# Reading a nanobody interface on an LprI-like domain

The target is the lysozyme inhibitor LprI-like N-terminal domain-containing protein from the Burkholderia cepacia complex, and the sequence used here may be just one domain of it. The site is a helical surface that mixes hydrophobic side chains with charged and polar ones.

Target sequence: MQDAACEHALFDLNRYYQKLRRKMPAHSAATLVRAQRAWVAFRDATAPLVGEDGRVDLIGARIATMKRLSETAGNK

The binder is a nanobody of 116 residues, with binding loops called CDR1, CDR2 and CDR3.

Starting design: QVQLVESGGGLVQPGGRLRLSCAASGFTSSPGMRQWYRQSPGTERELVAAISKSGSRTDYGDSVKGRFTISRDNAKTTVYLEMNSLKPEDTATYYCSAIEGFETYWGRGTQVTVSS

Predicted starting complex, target first:
Amino acid sequence: MQDAACEHALFDLNRYYQKLRRKMPAHSAATLVRAQRAWVAFRDATAPLVGEDGRVDLIGARIATMKRLSETAGNK
Amino acid sequence: QVQLVESGGGLVQPGGRLRLSCAASGFTSSPGMRQWYRQSPGTERELVAAISKSGSRTDYGDSVKGRFTISRDNAKTTVYLEMNSLKPEDTATYYCSAIEGFETYWGRGTQVTVSS
């Protein structure tokens, strides 16, 4: 059940991330790739502190960041 | 070494059917999200379908919704695209992808041509 919630959140995050990456100019897209790799490292390091419910919350927070970046990508 | 190999493409008449397959190798376990994209000359690569690791979530491009079905067999590390009611507009190179973490791996593509 927690695995399903995490899987669905990761599906959504991946979809937002890929859409944003494809819209960005190459330089910005490369920066986004590096940022996402850093976020994965952050998530993995944080996992012992938050438990399973907290992992879903971390993904949700990252989705919110992607949405904010998508809102501003067209103005840069 | 990660490899993705598409198969099942070809020439088909309008209204026809095709089933694409994409086998993945070199992953330590079945990769997470799997996707199909397509690209016609002079256009950007576009999403056709996506499926979550367990298969519980799917997403489709608007132009193929209701006609195409994505599925996966995790024991074979393979993703499928069942294409029905094919139209000339579906003519493209179809690429599969696999997402491990947030890293994207691409196949070489398979050509689908829908023509009378």

Residues are numbered sequentially along each chain, without an antibody numbering scheme. Every structure and binding outcome here is a computer prediction, and none has been measured. Each design is made from the best design so far and compared with it.

## Side-chain packing in the three loops

Q: In CDR2, the binder's Arg57 lies against the target's His8 and Phe11 and forms a salt bridge with Asp12. What happens when we change arginine 57 to glycine?

A: Predicted binding is greatly reduced, and the starting design stays. The model finds no convincing placement for this variant. Glycine has no side chain to cover His8 and Phe11, and it loosens the backbone, so either effect could be responsible.

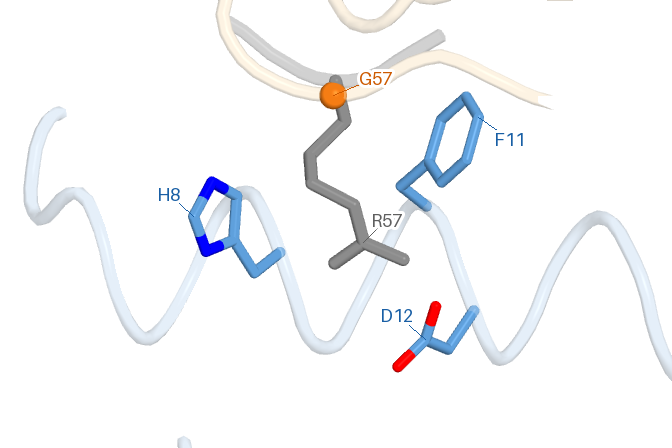
Arginine 57 to glycine near the target's His8, Phe11 and Asp12, with the old side chain in gray, the new one in orange and target residues in blue. Throughout, dashed lines are the polar contacts of just the one model drawn; the discussion ignores those that don't recur across predictions.

Q: The binder's Phe102, in CDR3, nestles among the target's Leu10, Leu13, Asn14, Tyr17, Gln36, Trp39 and Val40. How does phenylalanine 102 to methionine fare?

A: Predicted affinity falls, so the mutation is dropped. Met102 reaches only Gln36 and Val40, although the binder's Ile99 picks up contact with the target's Asn14. Methionine is hydrophobic too, but its thin, flexible chain probably cannot fill this pocket as a broad ring does.

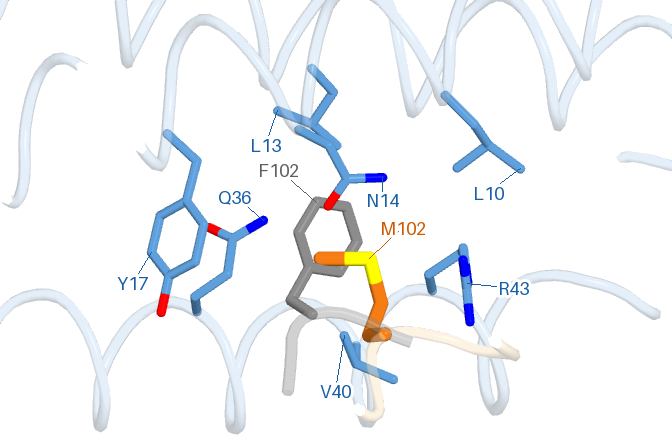
Phenylalanine 102 to methionine, with target residues including Leu10, Tyr17, Gln36 and Val40.

Q: What about pairing isoleucine 51 to leucine with phenylalanine 102 to serine? The binder's Ile51, in CDR2, only grazes the target's Phe11, while Phe102 occupies the pocket.

A: The pair brings a predicted loss and is set aside. No reliable pose emerges. A small, polar serine would leave the pocket largely empty, which is the likelier cause, but the two mutations are not tested separately.

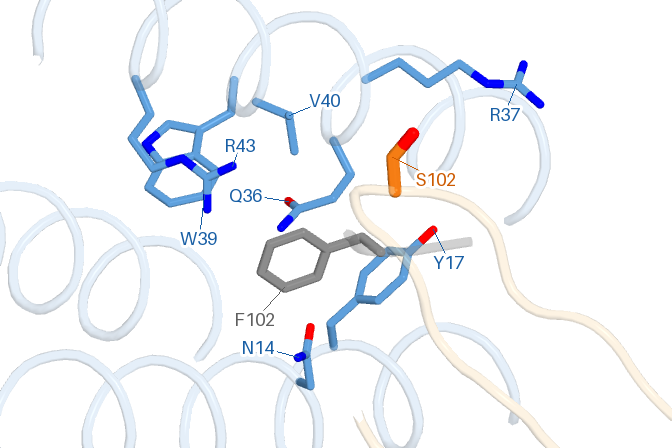
Phenylalanine 102 to serine, with target residues including Tyr17, Gln36, Trp39 and Val40.

Q: The binder's Ala50, in CDR2, rests on the target's Phe11. What does alanine 50 to glutamate do?

A: Predicted binding is reduced, and alanine stays. Glu50 keeps the Phe11 contact and forms a salt bridge with the target's Arg15, while the binder's Tyr37 and Ile99 gain a hydrogen bond to Arg22 and packing on Asn14, respectively. However, the binder's Met33 and Leu47 lose Arg15, and its Asp59 loses Phe11. The larger side chain seems to disturb its neighbours by more than a salt bridge repays.

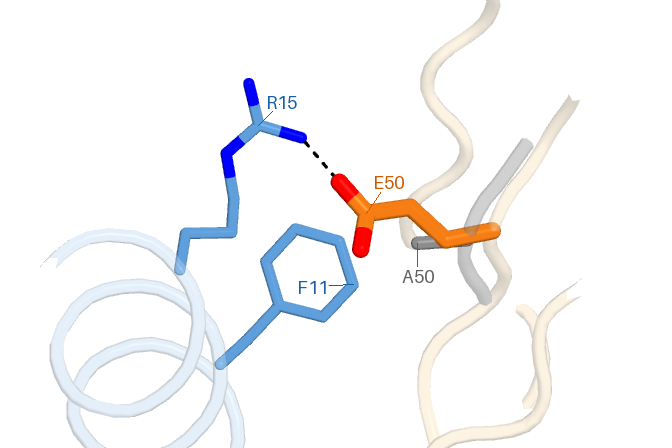
Alanine 50 to glutamate beside the target's Phe11 and Arg15.

Q: In CDR1, the binder's Met33 stretches across the target's Phe11, Asn14 and Arg15. What follows from methionine 33 to alanine?

A: Predicted affinity falls, and the starting design remains the best so far. The model cannot dock the variant with confidence. Alanine is presumably too short to span those target residues.

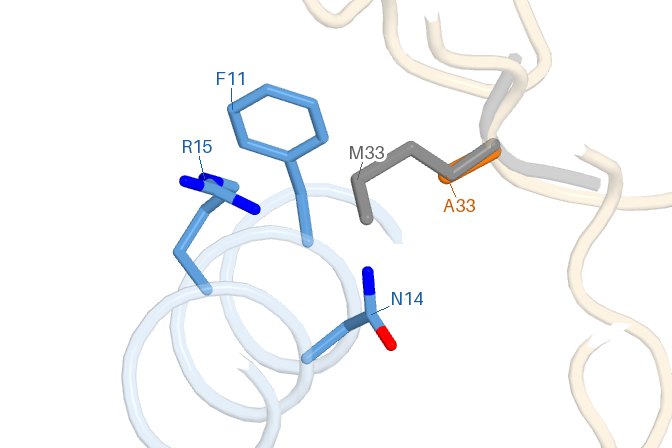
Methionine 33 to alanine, shown with the target's Phe11, Asn14 and Arg15.

## CDR3 and the polar edge of CDR2

Q: The binder's Gly101, next to Phe102, makes only faint contact with the target's Asn14. What is the effect of glycine 101 to asparagine?

A: Predicted binding is improved, and this becomes the best design so far. Asn101 hydrogen bonds to the target's Arg43. An amide oxygen is a good acceptor for arginine, and the likely benefit is an added bond at a position that contributed little.

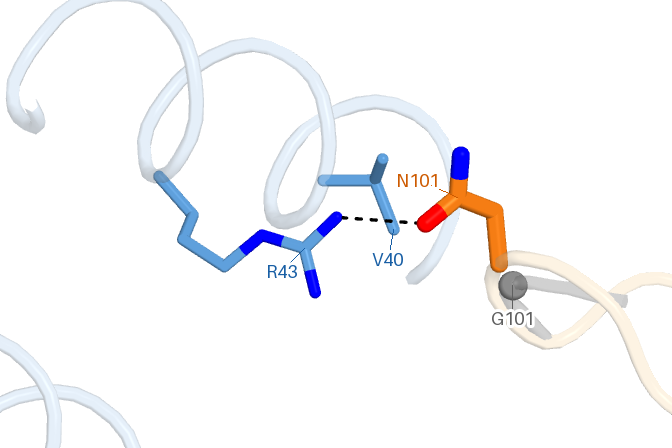
Glycine 101 to asparagine near the target's Val40 and Arg43.

Q: The binder's Ser52 hydrogen bonds to the target's Glu7 and sits against Glu7 and Phe11, while its Glu103 forms a salt bridge with the target's Arg37. How do serine 52 to aspartate and glutamate 103 to aspartate do together?

A: They give a predicted loss, and neither is kept. Asp103 preserves the salt bridge. Asp52 keeps the packing but trades the hydrogen bond for a negative charge close to Glu7. That repulsion is the more plausible cause, though a cost from shortening residue 103 cannot be excluded.

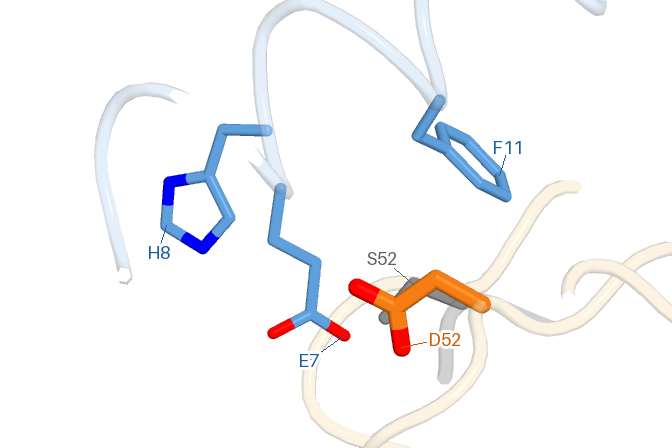
Serine 52 to aspartate with the target's Glu7, His8 and Phe11.

Q: Back in the pocket lined by the target's Leu10, Leu13, Tyr17 and Trp39, how does the binder respond to phenylalanine 102 to isoleucine?

A: Predicted affinity falls, so Phe102 stays. Ile102 touches the target's Gln36, Arg37 and Val40 but misses the leucines and aromatic rings, and the binder's Ile99 again gains contact with Asn14. As with methionine, hydrophobicity alone appears insufficient without the ring's shape and reach.

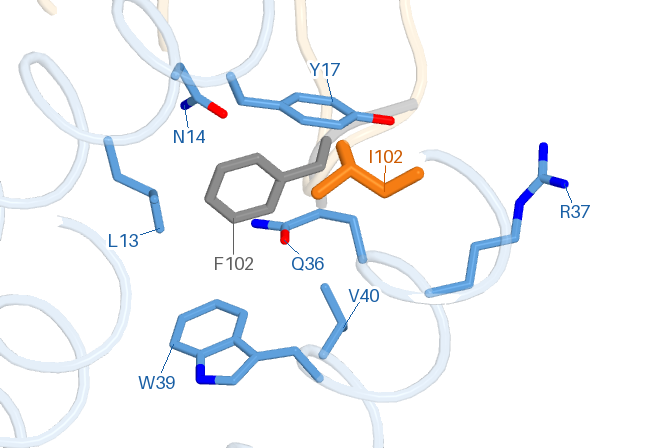
Phenylalanine 102 to isoleucine, with target residues including Tyr17, Gln36, Arg37, Trp39 and Val40.

Q: The binder's Ser56 and Asn101 hydrogen bond to the target's His8 and Arg43, respectively. What comes of serine 56 to lysine with asparagine 101 to tryptophan?

A: The predicted loss is large, and both mutations are discarded. No trustworthy complex is found. Each puts a much bigger side chain in place of a small hydrogen-bonding one, so crowding and lost bonds are both possible, and the blame cannot be divided.

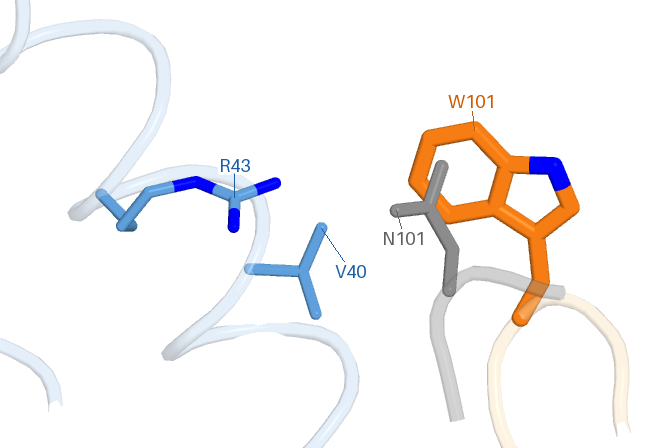
Asparagine 101 to tryptophan beside the target's Val40 and Arg43.

## Around the target's Phe11 and the pocket

Q: The methyl group of the binder's Ala50 meets the target's Phe11 ring. What if we change alanine 50 to tryptophan?

A: Predicted binding is sharply reduced, and Ala50 is retained. The model settles on no clear binding mode. Together with the glutamate result, this suggests there is room here for only a small side chain.

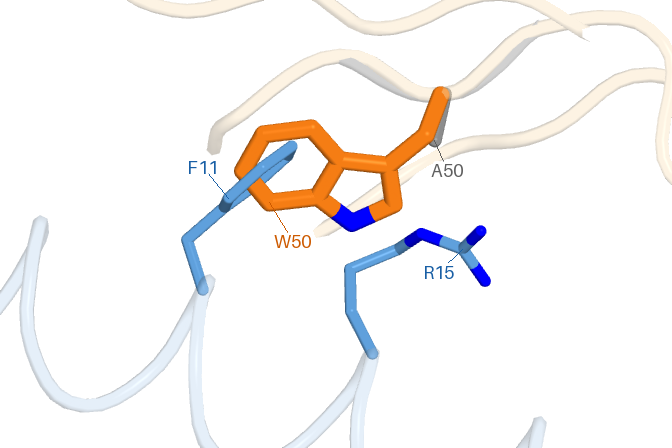
Alanine 50 to tryptophan, laid onto the earlier design's pose, with the target's Phe11 and Arg15.

Q: The binder's Ser52 bonds to the target's Glu7 and also touches Phe11. Where does serine 52 to phenylalanine lead?

A: Predicted affinity falls steeply, and serine stays. Phe52 contacts the target's Glu7, His8 and Phe11, but the hydrogen bond is gone and the nanobody shifts. Its Met33 loses Asn14 and Arg15, and its Tyr37 loses Arg22. The ring probably wedges the partners out of register, so new local packing costs contacts farther away.

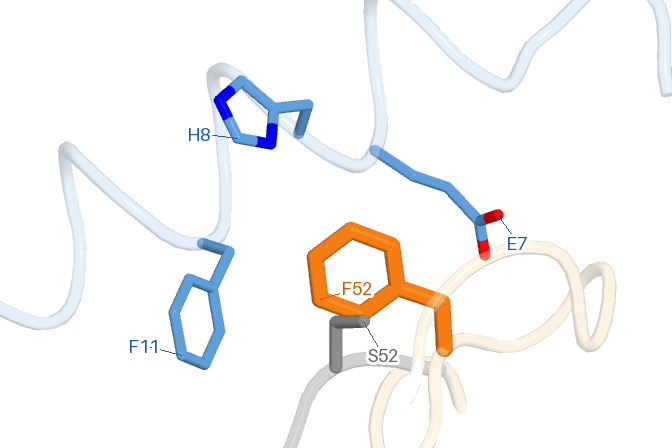
Serine 52 to phenylalanine among the target's Glu7, His8 and Phe11.

Q: The binder's Met33 covers the target's Phe11, Asn14 and Arg15, and Phe102 fills the pocket. What do methionine 33 to alanine and phenylalanine 102 to glutamine do in combination?

A: The result is a large predicted loss, with no dependable pose, and the pair is dropped. Ala33 was already unfavorable alone, and a polar glutamine probably adds to the damage by suiting the mostly hydrophobic pocket poorly.

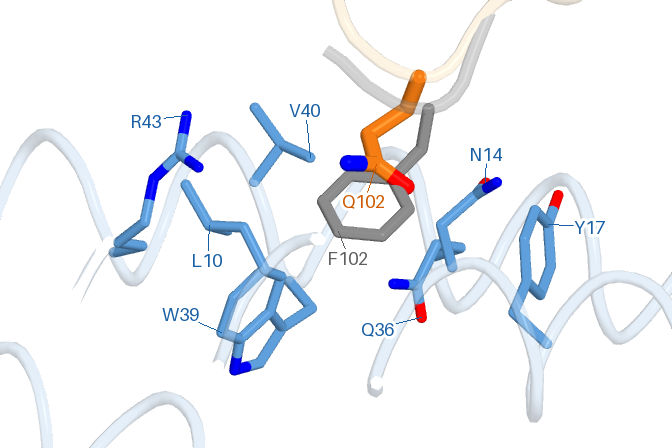
Phenylalanine 102 to glutamine, with target residues including Leu10, Tyr17, Trp39 and Val40.

## Along the target helix from His8 to Gln18

Q: In CDR3, the binder's Ile99 leans on the target's Gln18. What does isoleucine 99 to valine change?

A: Predicted affinity rises, and Val99 joins Asn101 in the best design so far. Valine only brushes the target's Asn14 and Gln18, while the binder's Gln35 and Tyr37 now hydrogen bond to Gln18. Trimming one carbon may give Gln18 room to reach polar partners, though that explanation is tentative.

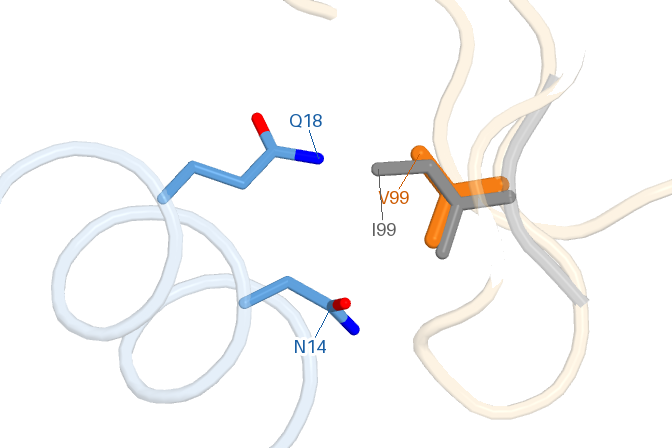
Isoleucine 99 to valine near the target's Asn14 and Gln18.

Q: The binder's Gln35 now bonds to the target's Gln18, and its Arg57 still contacts His8, Phe11 and Asp12. How do glutamine 35 to histidine and arginine 57 to histidine fare?

A: Predicted binding is essentially unchanged, so neither is adopted. His35 hydrogen bonds to the target's Asn14. His57 bonds to His8 and covers His8 and Phe11, without the Asp12 salt bridge. Elsewhere, the binder's Met33, Val99 and Glu103 gain packing, but Met33 loses Arg15, and Tyr37 and Ser56 lose their hydrogen bonds. The exchanges may simply cancel.

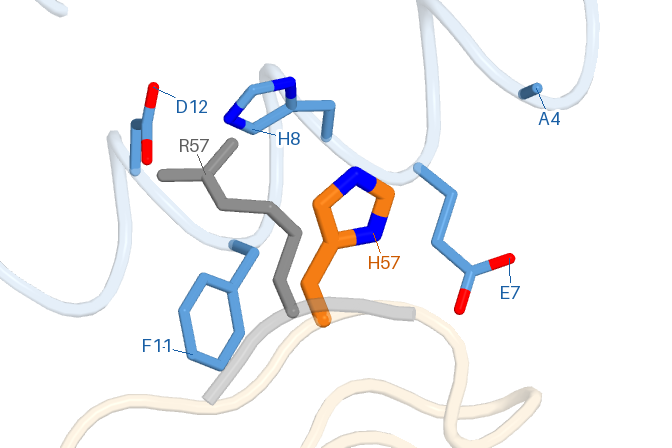
Arginine 57 to histidine, with target residues including His8, Phe11 and Asp12.

Q: What about arginine 57 to tyrosine alone, replacing the binder side chain that lies on the target's His8 and Phe11 and pairs with Asp12?

A: Predicted affinity stays about level, and Arg57 remains. Tyr57 packs against the target's Glu7, His8 and Phe11. The salt bridge disappears, as do the binder's hydrogen bonds from Gln35 and Tyr37 to Gln18 and from Ser56 to His8. Set beside glycine and histidine, this suggests that covering His8 and Phe11 matters more than the charge.

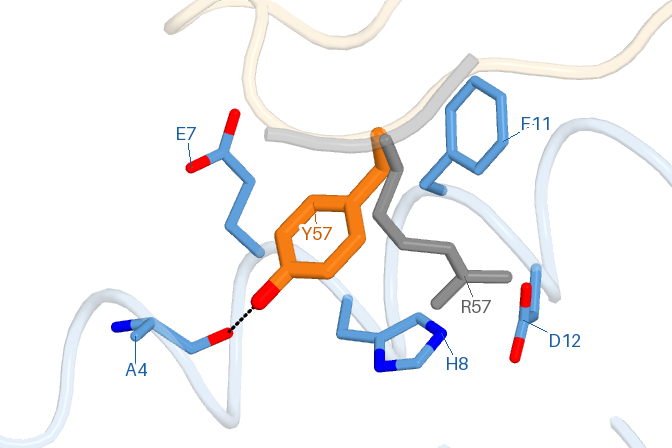
Arginine 57 to tyrosine, with target residues including Glu7, His8, Phe11 and Asp12.

Q: The binder's Met33 spans the target's Phe11, Asn14 and Arg15, and its Thr104 hydrogen bonds to Gln18. What results from methionine 33 to glutamate with threonine 104 to asparagine?

A: There is a predicted gain, and both mutations are carried forward. Glu33 still packs on Phe11 and Asn14, and adds a hydrogen bond to Asn14 and a salt bridge with Arg15. Asn104 hardly reaches Gln18. The binder's Lys53 gains packing on Glu7 and its Asp59 on Arg15, while Leu47 loses Arg15, and Gln35 and Tyr37 lose their bonds to Gln18. Glutamate offers the reach that alanine lacks plus a complementary charge, making it the likelier contributor, but neither mutation is tested alone.

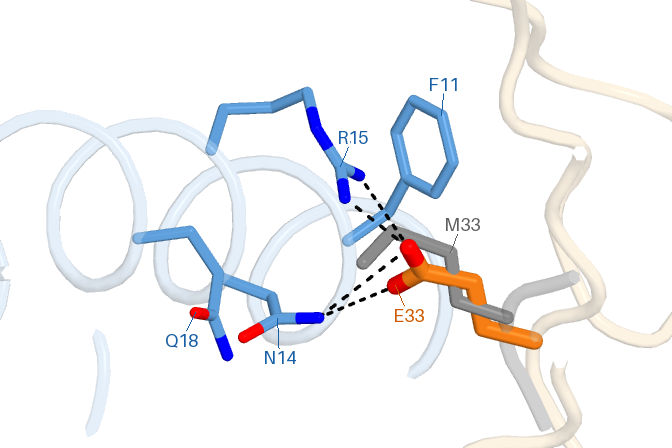
Methionine 33 to glutamate with the target's Phe11, Asn14, Arg15 and Gln18.

## The whole interface

The best design overall carries methionine 33 to glutamate, isoleucine 99 to valine, glycine 101 to asparagine and threonine 104 to asparagine. Its predicted binding is greatly improved over the start, and its interface is modelled with confidence.

Final design: QVQLVESGGGLVQPGGRLRLSCAASGFTSSPGERQWYRQSPGTERELVAAISKSGSRTDYGDSVKGRFTISRDNAKTTVYLEMNSLKPEDTATYYCSAVENFENYWGRGTQVTVSS

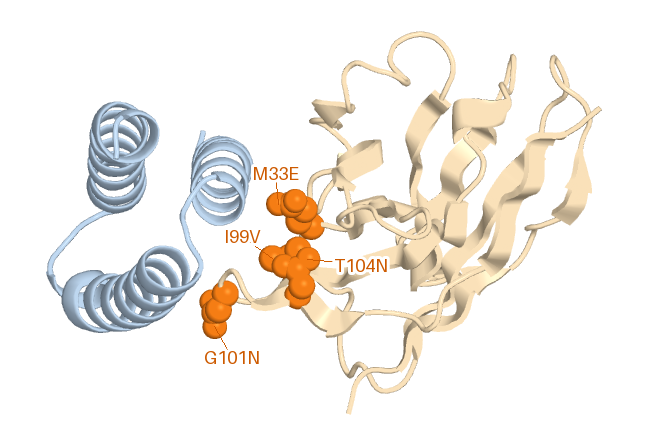
The final complex, with the target in pale blue, the binder in pale orange and side chains that differ from the start as orange spheres.

The predictions favor a binder anchored at two places on this target. One is the pocket lined by the target's Leu10, Leu13, Tyr17, Trp39 and Val40, where phenylalanine at binder position 102 outperforms both aliphatic replacements. The other is the target's Phe11, which prefers a small residue at binder position 50, a side chain with reach at 33, and a long or ring-bearing one at 57.

Around these anchors, the favored design matches polar partners. Its Ser52 and the loop through Ser54 bond to the target's Glu7, Ser56 to His8, and Asn101 to Arg43. Its acidic residues meet the target's arginines: Glu33 and Asp59 pair with Arg15, Glu44 with Arg22, and Glu103 with Arg37. Valine is preferred to isoleucine at binder position 99, although hydrogen bonds to the target's Gln18 appear dispensable.

The predictions argue against bulk at binder positions 50 and 52, removing the reach of 33 or 57, giving up the ring at 102, and probably placing a negative charge beside the target's Glu7. A new salt bridge looks most useful where the packing around it survives.